The target is a DUF2790 domain-containing protein from Pseudomonas.

Target sequence: MKTLKAILAISMFTVSSFAMSAGFDKDPGRLIEENQRAMEAYAAELGKPAPKVEKYRYGMELDVVKVISVTRKAKVCGVVPARMTFLDSKGELQTVEYQTVGGGCPRG

Starting nanobody (VHH), numbered sequentially along the chain: EVQLVESGGGLVQAGESLRLSCAASGSISDAKELGWYRQPPGKQREGVAAILVRDVEVYAESVKGRFAISKANAKNTVYLQMNSLRPEDTAVYYCKVYIGGRNYWGQGTQVTVSS

A model of the two together, with the target as the first chain:
Amino acid sequence: MKTLKAILAISMFTVSSFAMSAGFDKDPGRLIEENQRAMEAYAAELGKPAPKVEKYRYGMELDVVKVISVTRKAKVCGVVPARMTFLDSKGELQTVEYQTVGGGCPRG
Amino acid sequence: EVQLVESGGGLVQAGESLRLSCAASGSISDAKELGWYRQPPGKQREGVAAILVRDVEVYAESVKGRFAISKANAKNTVYLQMNSLRPEDTAVYYCKVYIGGRNYWGQGTQVTVSS
Repeated sequence: MKTLKAILAISMFTVSSFAMSAGFDKDPGRLIEENQRAMEAYAAELGKPAPKVEKYRYGMELDVVKVISVTRKAKVCGVVPARMTFLDSKGELQTVEYQTVGGGCPRG
Repeated sequence: EVQLVESGGGLVQAGESLRLSCAASGSISDAKELGWYRQPPGKQREGVAAILVRDVEVYAESVKGRFAISKANAKNTVYLQMNSLRPEDTAVYYCKVYIGGRNYWGQGTQVTVSS
């Protein structure tokens, strides 16, 4: 069992990924890109087009039947972009992008 | 029918804080939006903060982490904590609930921030 060398090779690859991803939780743009790729893959598995991304406008009557994904909050203090993807009553995927408060503020 | 009553408005000086409350006459746990809107003098009503499904919080850029929205489902109440108030925050503040496919609005509470 060459598990140590294979584990080290996988671990080195994983460590390189961590090093390249240092500060990933503090990069709201990176979190948005990750979510977009995940939702494109999800739509493809369902045989559906990628969800259209709309900017949230106050007063939108969101037809939410089932929430599929909500982006993680970037660990910064301040207003950051985020996305929610959901199924509507027509069975179509929708994504809304909105501004929220990041997870890095002292009170939470 | 849901009735909404705002409270907590008043006159404050710049830099001070206020906490607004919006008491609903019925359950808000299934609402798809619990929101705070404001109408500054001579301007159109604008969104300030909202709680959407899955407790997703949205904020207007103009409040830049100075405001915090929260809710207490057991009390059918939505809150807006407003910190570091500025004269441009002067407005009538309205509570809104979107539930059951319908929008419900409160009567508004005046917030006046003097310099």

All structures and binding effects here come from computer predictions, and none has been measured.

The first mutant changes A to Y at position 50 in the binder's CDR2, and predicted binding is far weaker. The alanine only grazes target Y56 and Y58, and with tyrosine in its place the nanobody has no reliable docking position. There is probably too little room beside those target rings for another one.

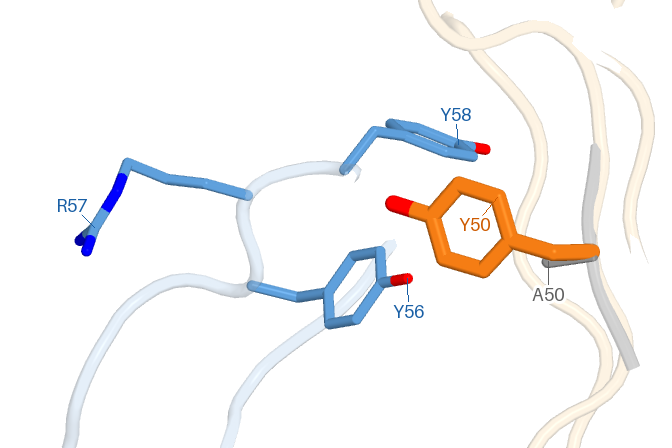
A to Y at position 50, overlaid on the earlier pose, with the old side chain gray, the new one orange and target Y56, R57 and Y58 blue. In every panel, a dashed line is a polar contact in that particular model; some don't hold up in repeat predictions, and the text doesn't count them.

Pairing Y to F at position 59 in CDR2 with Y to F at position 98 in CDR3 leaves computed binding about the same. Binder F59 keeps its backbone hydrogen bonds to target Y58 and Q99, still lies against V101 and adds contact with T100. Binder F98 rests on target E61 as the tyrosine does. Neither hydroxyl seems essential, but with no gain the starting sequence remains the working design.

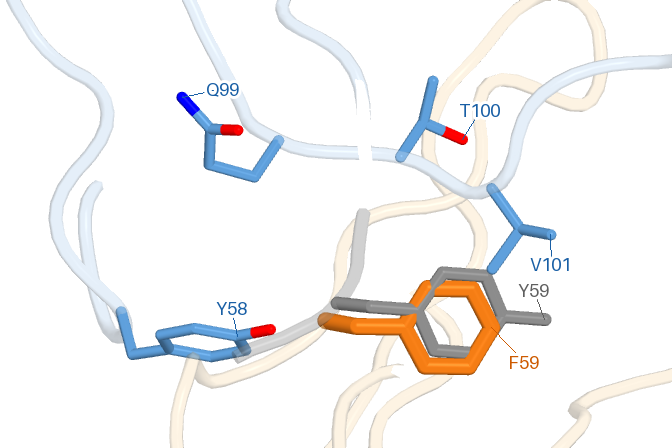
Y to F at position 59, with target Y58, Q99, T100 and V101.

A mutant with V to W at position 58 and Y to L at position 59 underperforms badly in silico. Binder V58, in CDR2, nestles among target Y56, Y58 and Y98, while its neighbor Y59 pairs with the backbone of target Q99. No convincing complex forms after the change. Tryptophan may overfill the aromatic cluster, though the effects of the two substitutions can't be separated.

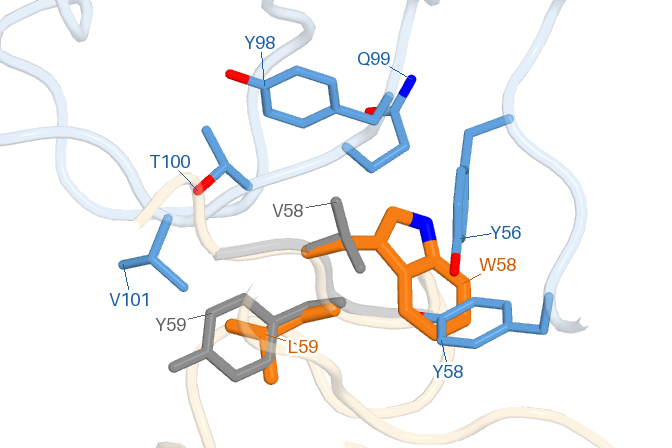
V to W at position 58 and Y to L at position 59, overlaid on the earlier pose near target Y56, Y58, Y98 and Q99.

With V to M at position 56, predicted affinity is much lower. This CDR2 valine sits against target V70 and Y98, and the methionine version can't be placed with confidence. Both side chains are hydrophobic, which suggests that valine's short, branched shape matters too.

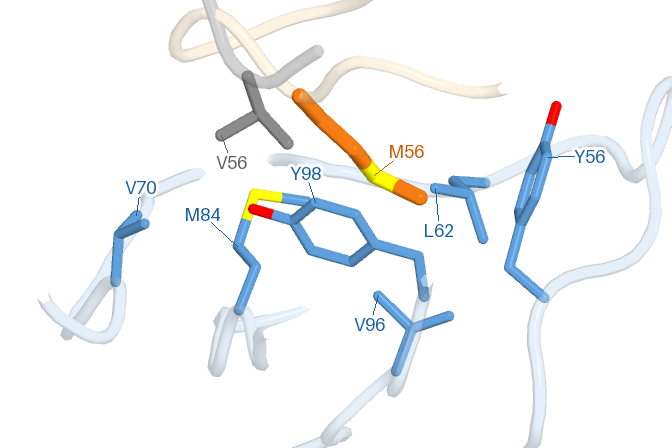
V to M at position 56, with target V70, M84 and Y98 among the surrounding residues.

Changing E to L at position 33 in CDR1 sends computed binding sharply down. The glutamate only brushes target Y56 and M60, yet the mutant has no dependable binding mode. Such light contacts don't explain so large a loss.

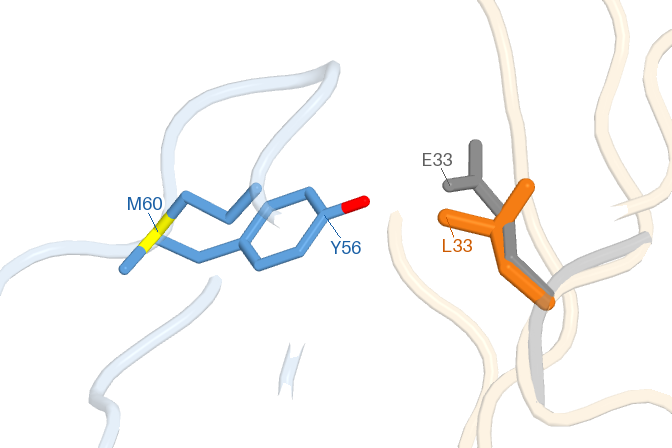
E to L at position 33, overlaid on the earlier pose beside target Y56 and M60.

The modelled interaction gets much weaker with V to L at position 58. The valine's fit among target Y56, Y58 and Y98 gives way to an uncertain pose. Leucine is just one carbon larger and branches farther from the backbone, so this site appears sensitive to small differences in shape.

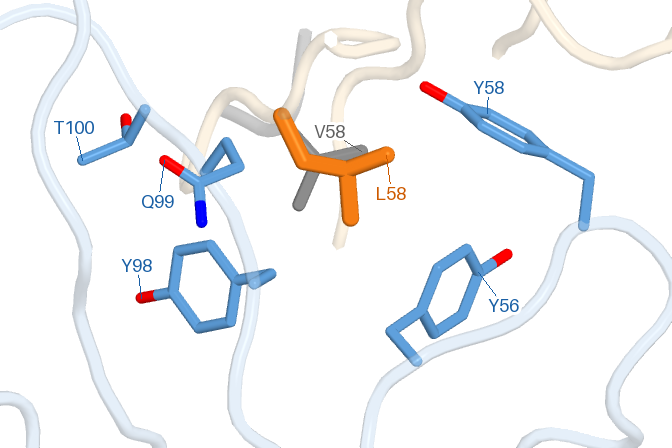
V to L at position 58, with target Y56, Y58, Y98, Q99 and T100.

Combining A to G at position 50 with L to R at position 52 makes predicted binding far weaker. In the working design, CDR2 residue L52 leans on target Y56, and binder A50 lightly touches the same residue. The mutant has no well-defined interface. Losing a methyl group, loosening the backbone or putting a charge into a hydrophobic contact could each contribute.

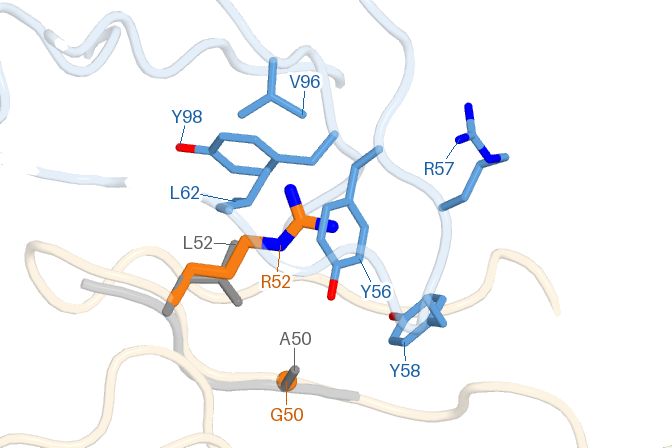
A to G at position 50 and L to R at position 52, overlaid on the earlier pose near target Y56, Y58, L62 and Y98.

The mutant carrying V to A at position 53 underperforms in silico, though less severely than the earlier losses. This CDR2 valine covers a hydrophobic patch made of target V64, V67 and M84. Alanine is probably too short to do the same, and the docking becomes unreliable.

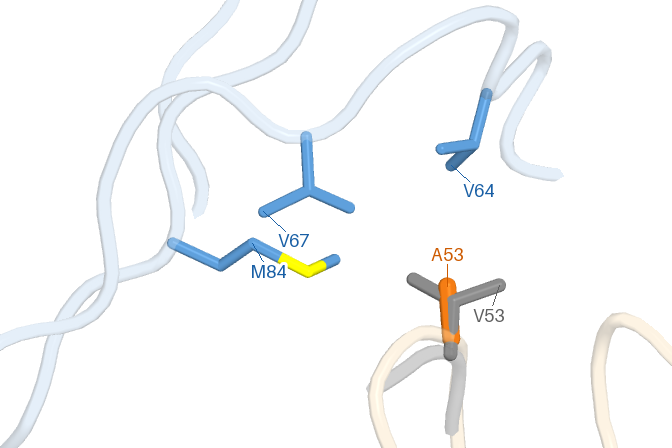
V to A at position 53, with target V64, V67 and M84.

Next, R to T at position 54 comes with Y to F at position 59, and predicted affinity is much lower. Binder R54 in CDR2 normally lies against target V67, and Y59 against target V101, but the mutant yields no trustworthy complex. Since F59 is tolerated in an earlier pair, suspicion falls on the shorter threonine, although it isn't tested alone.

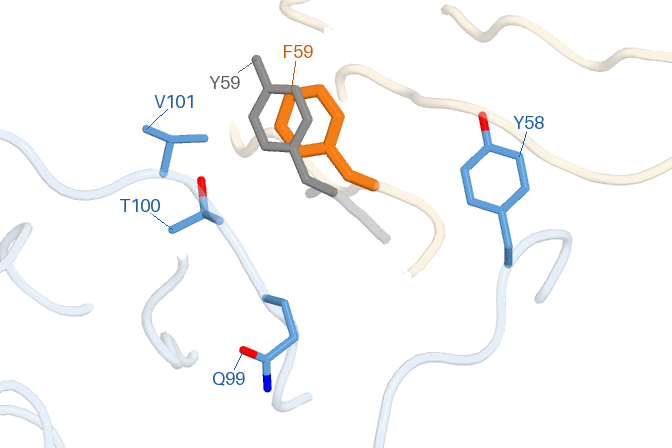
Y to F at position 59 in this double mutant, with target Y58, Q99, T100 and V101.

Substituting Y to R at position 98 leaves the modelled interaction essentially unchanged. The arginine keeps the contact with target E61 and adds a salt bridge to it, while binder N103 loses its hydrogen bond to that same glutamate. The gain and loss may cancel, and the substitution isn't carried forward.

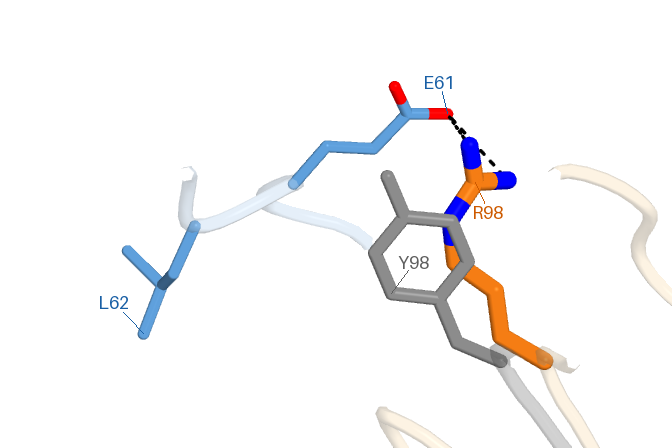
Y to R at position 98, with target E61 and L62.

Computed binding goes down steeply with V to M at position 58. Where valine fits against target Y56, Y58 and Y98, methionine gives no settled arrangement. Even a flexible hydrophobic chain fails to replace it, which supports the idea that this site needs a compact residue.

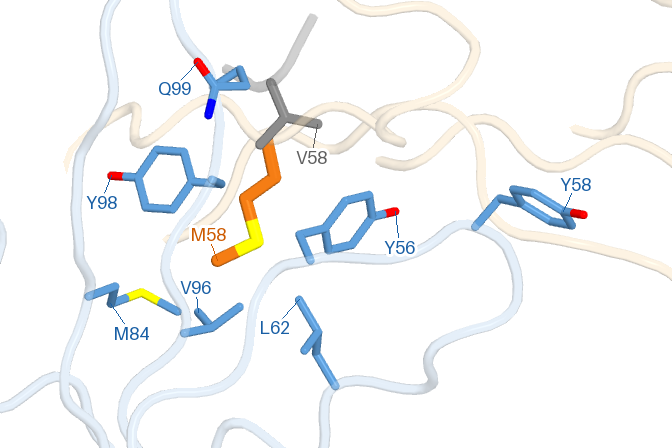
V to M at position 58, with target Y56, Y58, Y98 and nearby residues.

Together, K to T at position 32 and Y to L at position 98 make predicted binding much weaker. Binder K32 in CDR1 donates a hydrogen bond to the backbone of target V64, and binder Y98 rests on target E61. The mutant's placement is too uncertain to assign contacts. Threonine may lack lysine's reach, but the leucine could also be responsible.

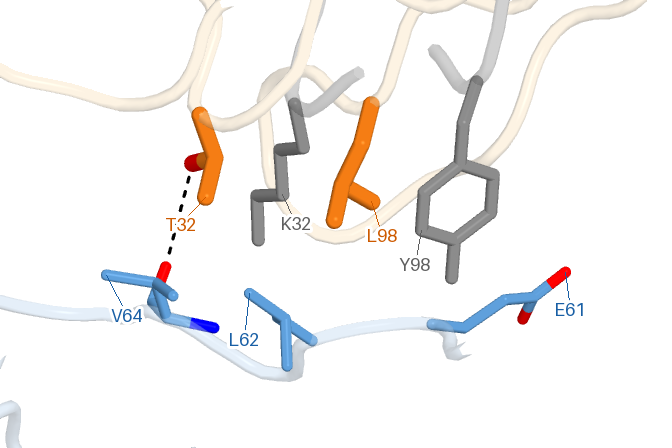
K to T at position 32 and Y to L at position 98, with target E61, L62 and V64.

The mutant with Y to S at position 59 outperforms the working design in silico and replaces it. Serine keeps the backbone pairing with target Q99 and touches T100 instead of V101. Binder positions 58 and 59 lose their backbone hydrogen bonds to target Y58, but binder A60 now presses against that tyrosine, and binder E57 gains a salt bridge to target K73. The smaller side chain may let this stretch settle differently along the target strand.

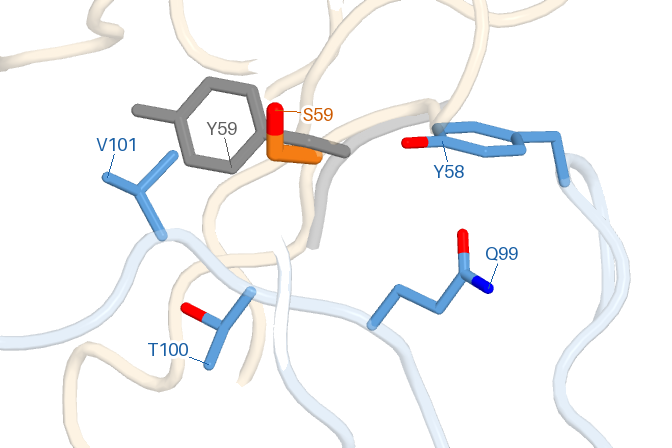
Y to S at position 59, with target Y58, Q99, T100 and V101.

On the S59 background, V to L at position 58 plus Y to S at position 98 gives a far lower predicted affinity. These replace the valine in the target's tyrosine cluster and the ring lying on target E61, and no credible pose remains. Leucine at 58 is already damaging alone, so the result says little about serine at 98.

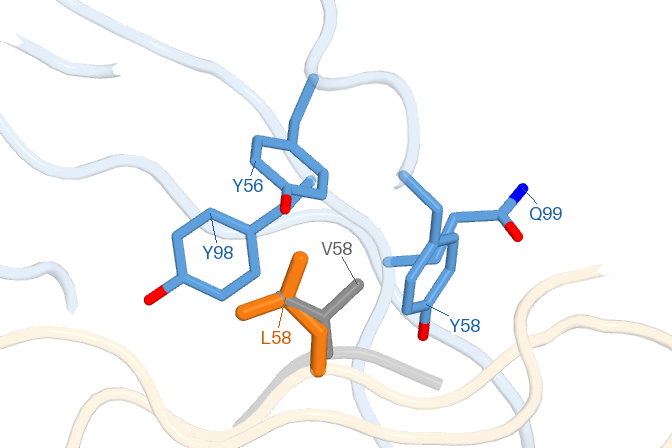
V to L at position 58, with target Y56, Y58, Y98 and Q99.

With V to L at position 56, the modelled interaction gets much weaker. Valine still contacts target V70 and Y98 in the working design, whereas the leucine mutant doesn't dock convincingly. As with methionine, a longer hydrophobic side chain seems a poor match for the space.

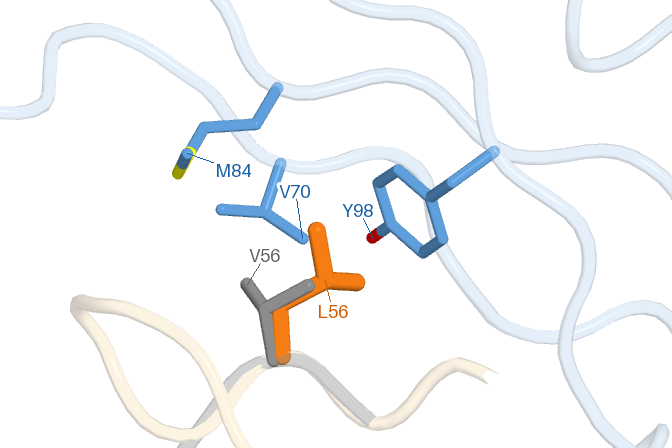
V to L at position 56, overlaid on the earlier pose beside target V70, M84 and Y98.

Changing V to E at position 56 also drives computed binding far down. The packing against target V70 and Y98 is replaced by a poorly defined complex. Glutamate shares the extra length of methionine and leucine, and burying its charge on this nonpolar surface would probably add a further cost.

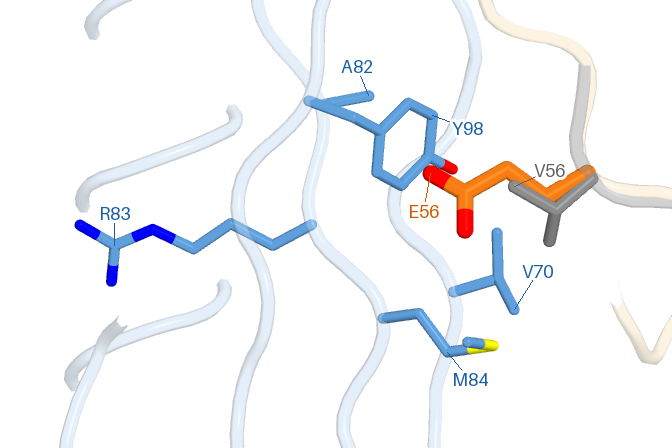
V to E at position 56, overlaid on the earlier pose near target V70, A82, M84 and Y98.

When K to R at position 32 is paired with N to H at position 103, predicted affinity is higher, and both join S59 in the working design. Arginine preserves the hydrogen bond to the backbone of target V64. In CDR3, histidine keeps the hydrogen bond to target E61 and also packs against that residue. The added contact is a plausible source of the gain, but neither substitution is tested separately.

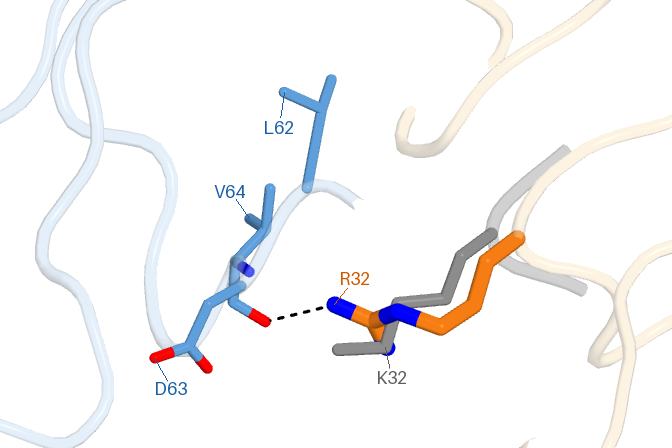
K to R at position 32, with target L62, D63 and V64.

Predicted binding is stronger with A to V at position 50, so the working design takes on this substitution too. By now the alanine already sits against target Y58, and valine keeps the same partner. It may simply fill the space more completely, without the crowding suspected for tyrosine.

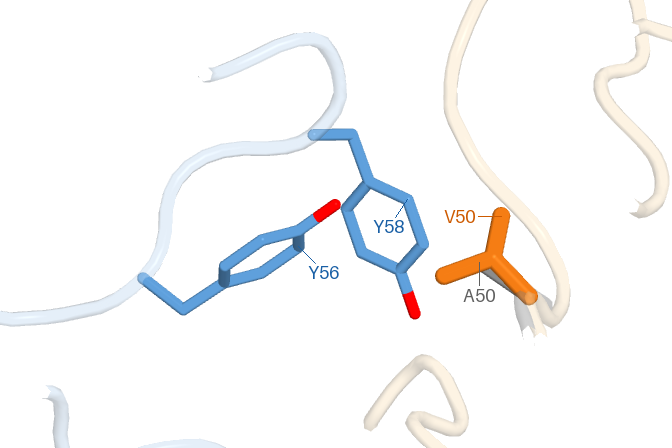
A to V at position 50, with target Y56 and Y58.

A mutant combining E to K at position 33 with R to H at position 54 underperforms by a wide margin in silico. Binder E33 only skims target Y56, G59 and M60, while binder R54 lies along target V67. After the change, the nanobody has no reliable position on the target. Either the charge reversal or the loss of arginine's long chain could be the cause, and neither substitution is kept.

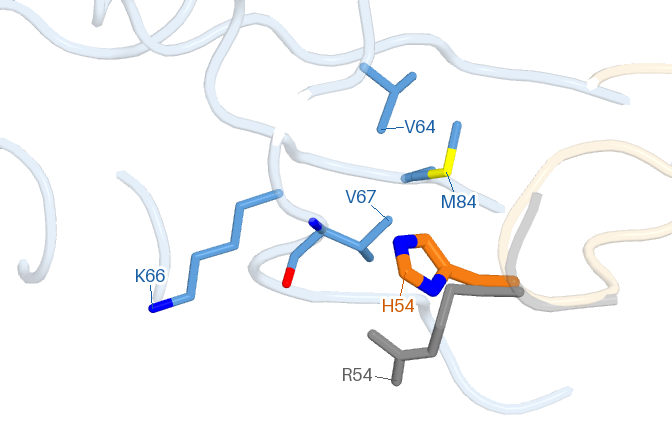
R to H at position 54, overlaid on the earlier pose near target V64, K66, V67 and M84.

The best design overall carries K to R at position 32, A to V at position 50, Y to S at position 59 and N to H at position 103. Its predicted binding is far stronger than the starting nanobody's, and its interface is modelled with confidence.

Final sequence: EVQLVESGGGLVQAGESLRLSCAASGSISDARELGWYRQPPGKQREGVAVILVRDVEVSAESVKGRFAISKANAKNTVYLQMNSLRPEDTAVYYCKVYIGGRHYWGQGTQVTVSS

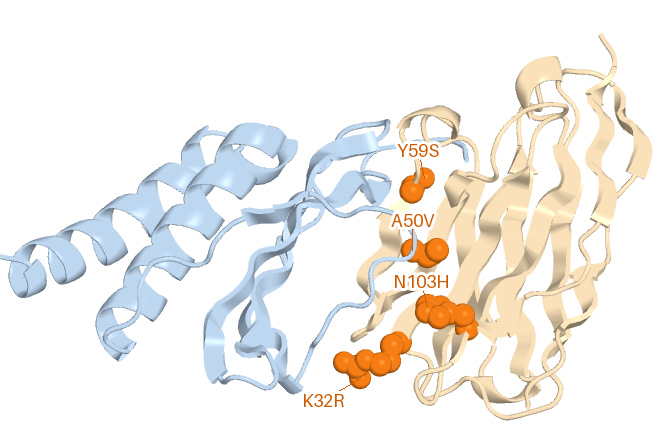
The whole final complex, with the target pale blue, the binder pale orange and the side chains that differ from the start as orange spheres.

Against this target, the predictions favor an interface built mainly on compact hydrophobic side chains in CDR2. Binder V58 fits among target Y56, Y58 and Y98, binder V56 meets target V70 and Y98, and binder V53 covers target V64 and M84. Valine is also preferred at position 50, against target Y58, while binder L52 and R54 rest on target Y56 and V67, respectively. A small serine at 59 keeps the backbone pairing with target Q99 and comes with a salt bridge from binder E57 to target K73.

Around that core, the favored design has a long hydrogen bond donor at 32 reaching the backbone of target V64, and histidine at 103 engaging target E61. Binder position 98 meets the same glutamate and appears to accept tyrosine, phenylalanine or arginine. Framework residues Y37, V48 and A60 also contact target Y58, and binder N83 bonds to the backbone of target G108, though none of these is varied.

The predictions argue against longer side chains at 56 or 58, tyrosine at 50 and trimming 53 to alanine. They also favor keeping E33 despite its light contacts, and leaving L52 and R54 alone, although the evidence for those two comes only from double mutants. Above all, they favor a close match in shape at the hydrophobic core, where even replacing valine with leucine is costly.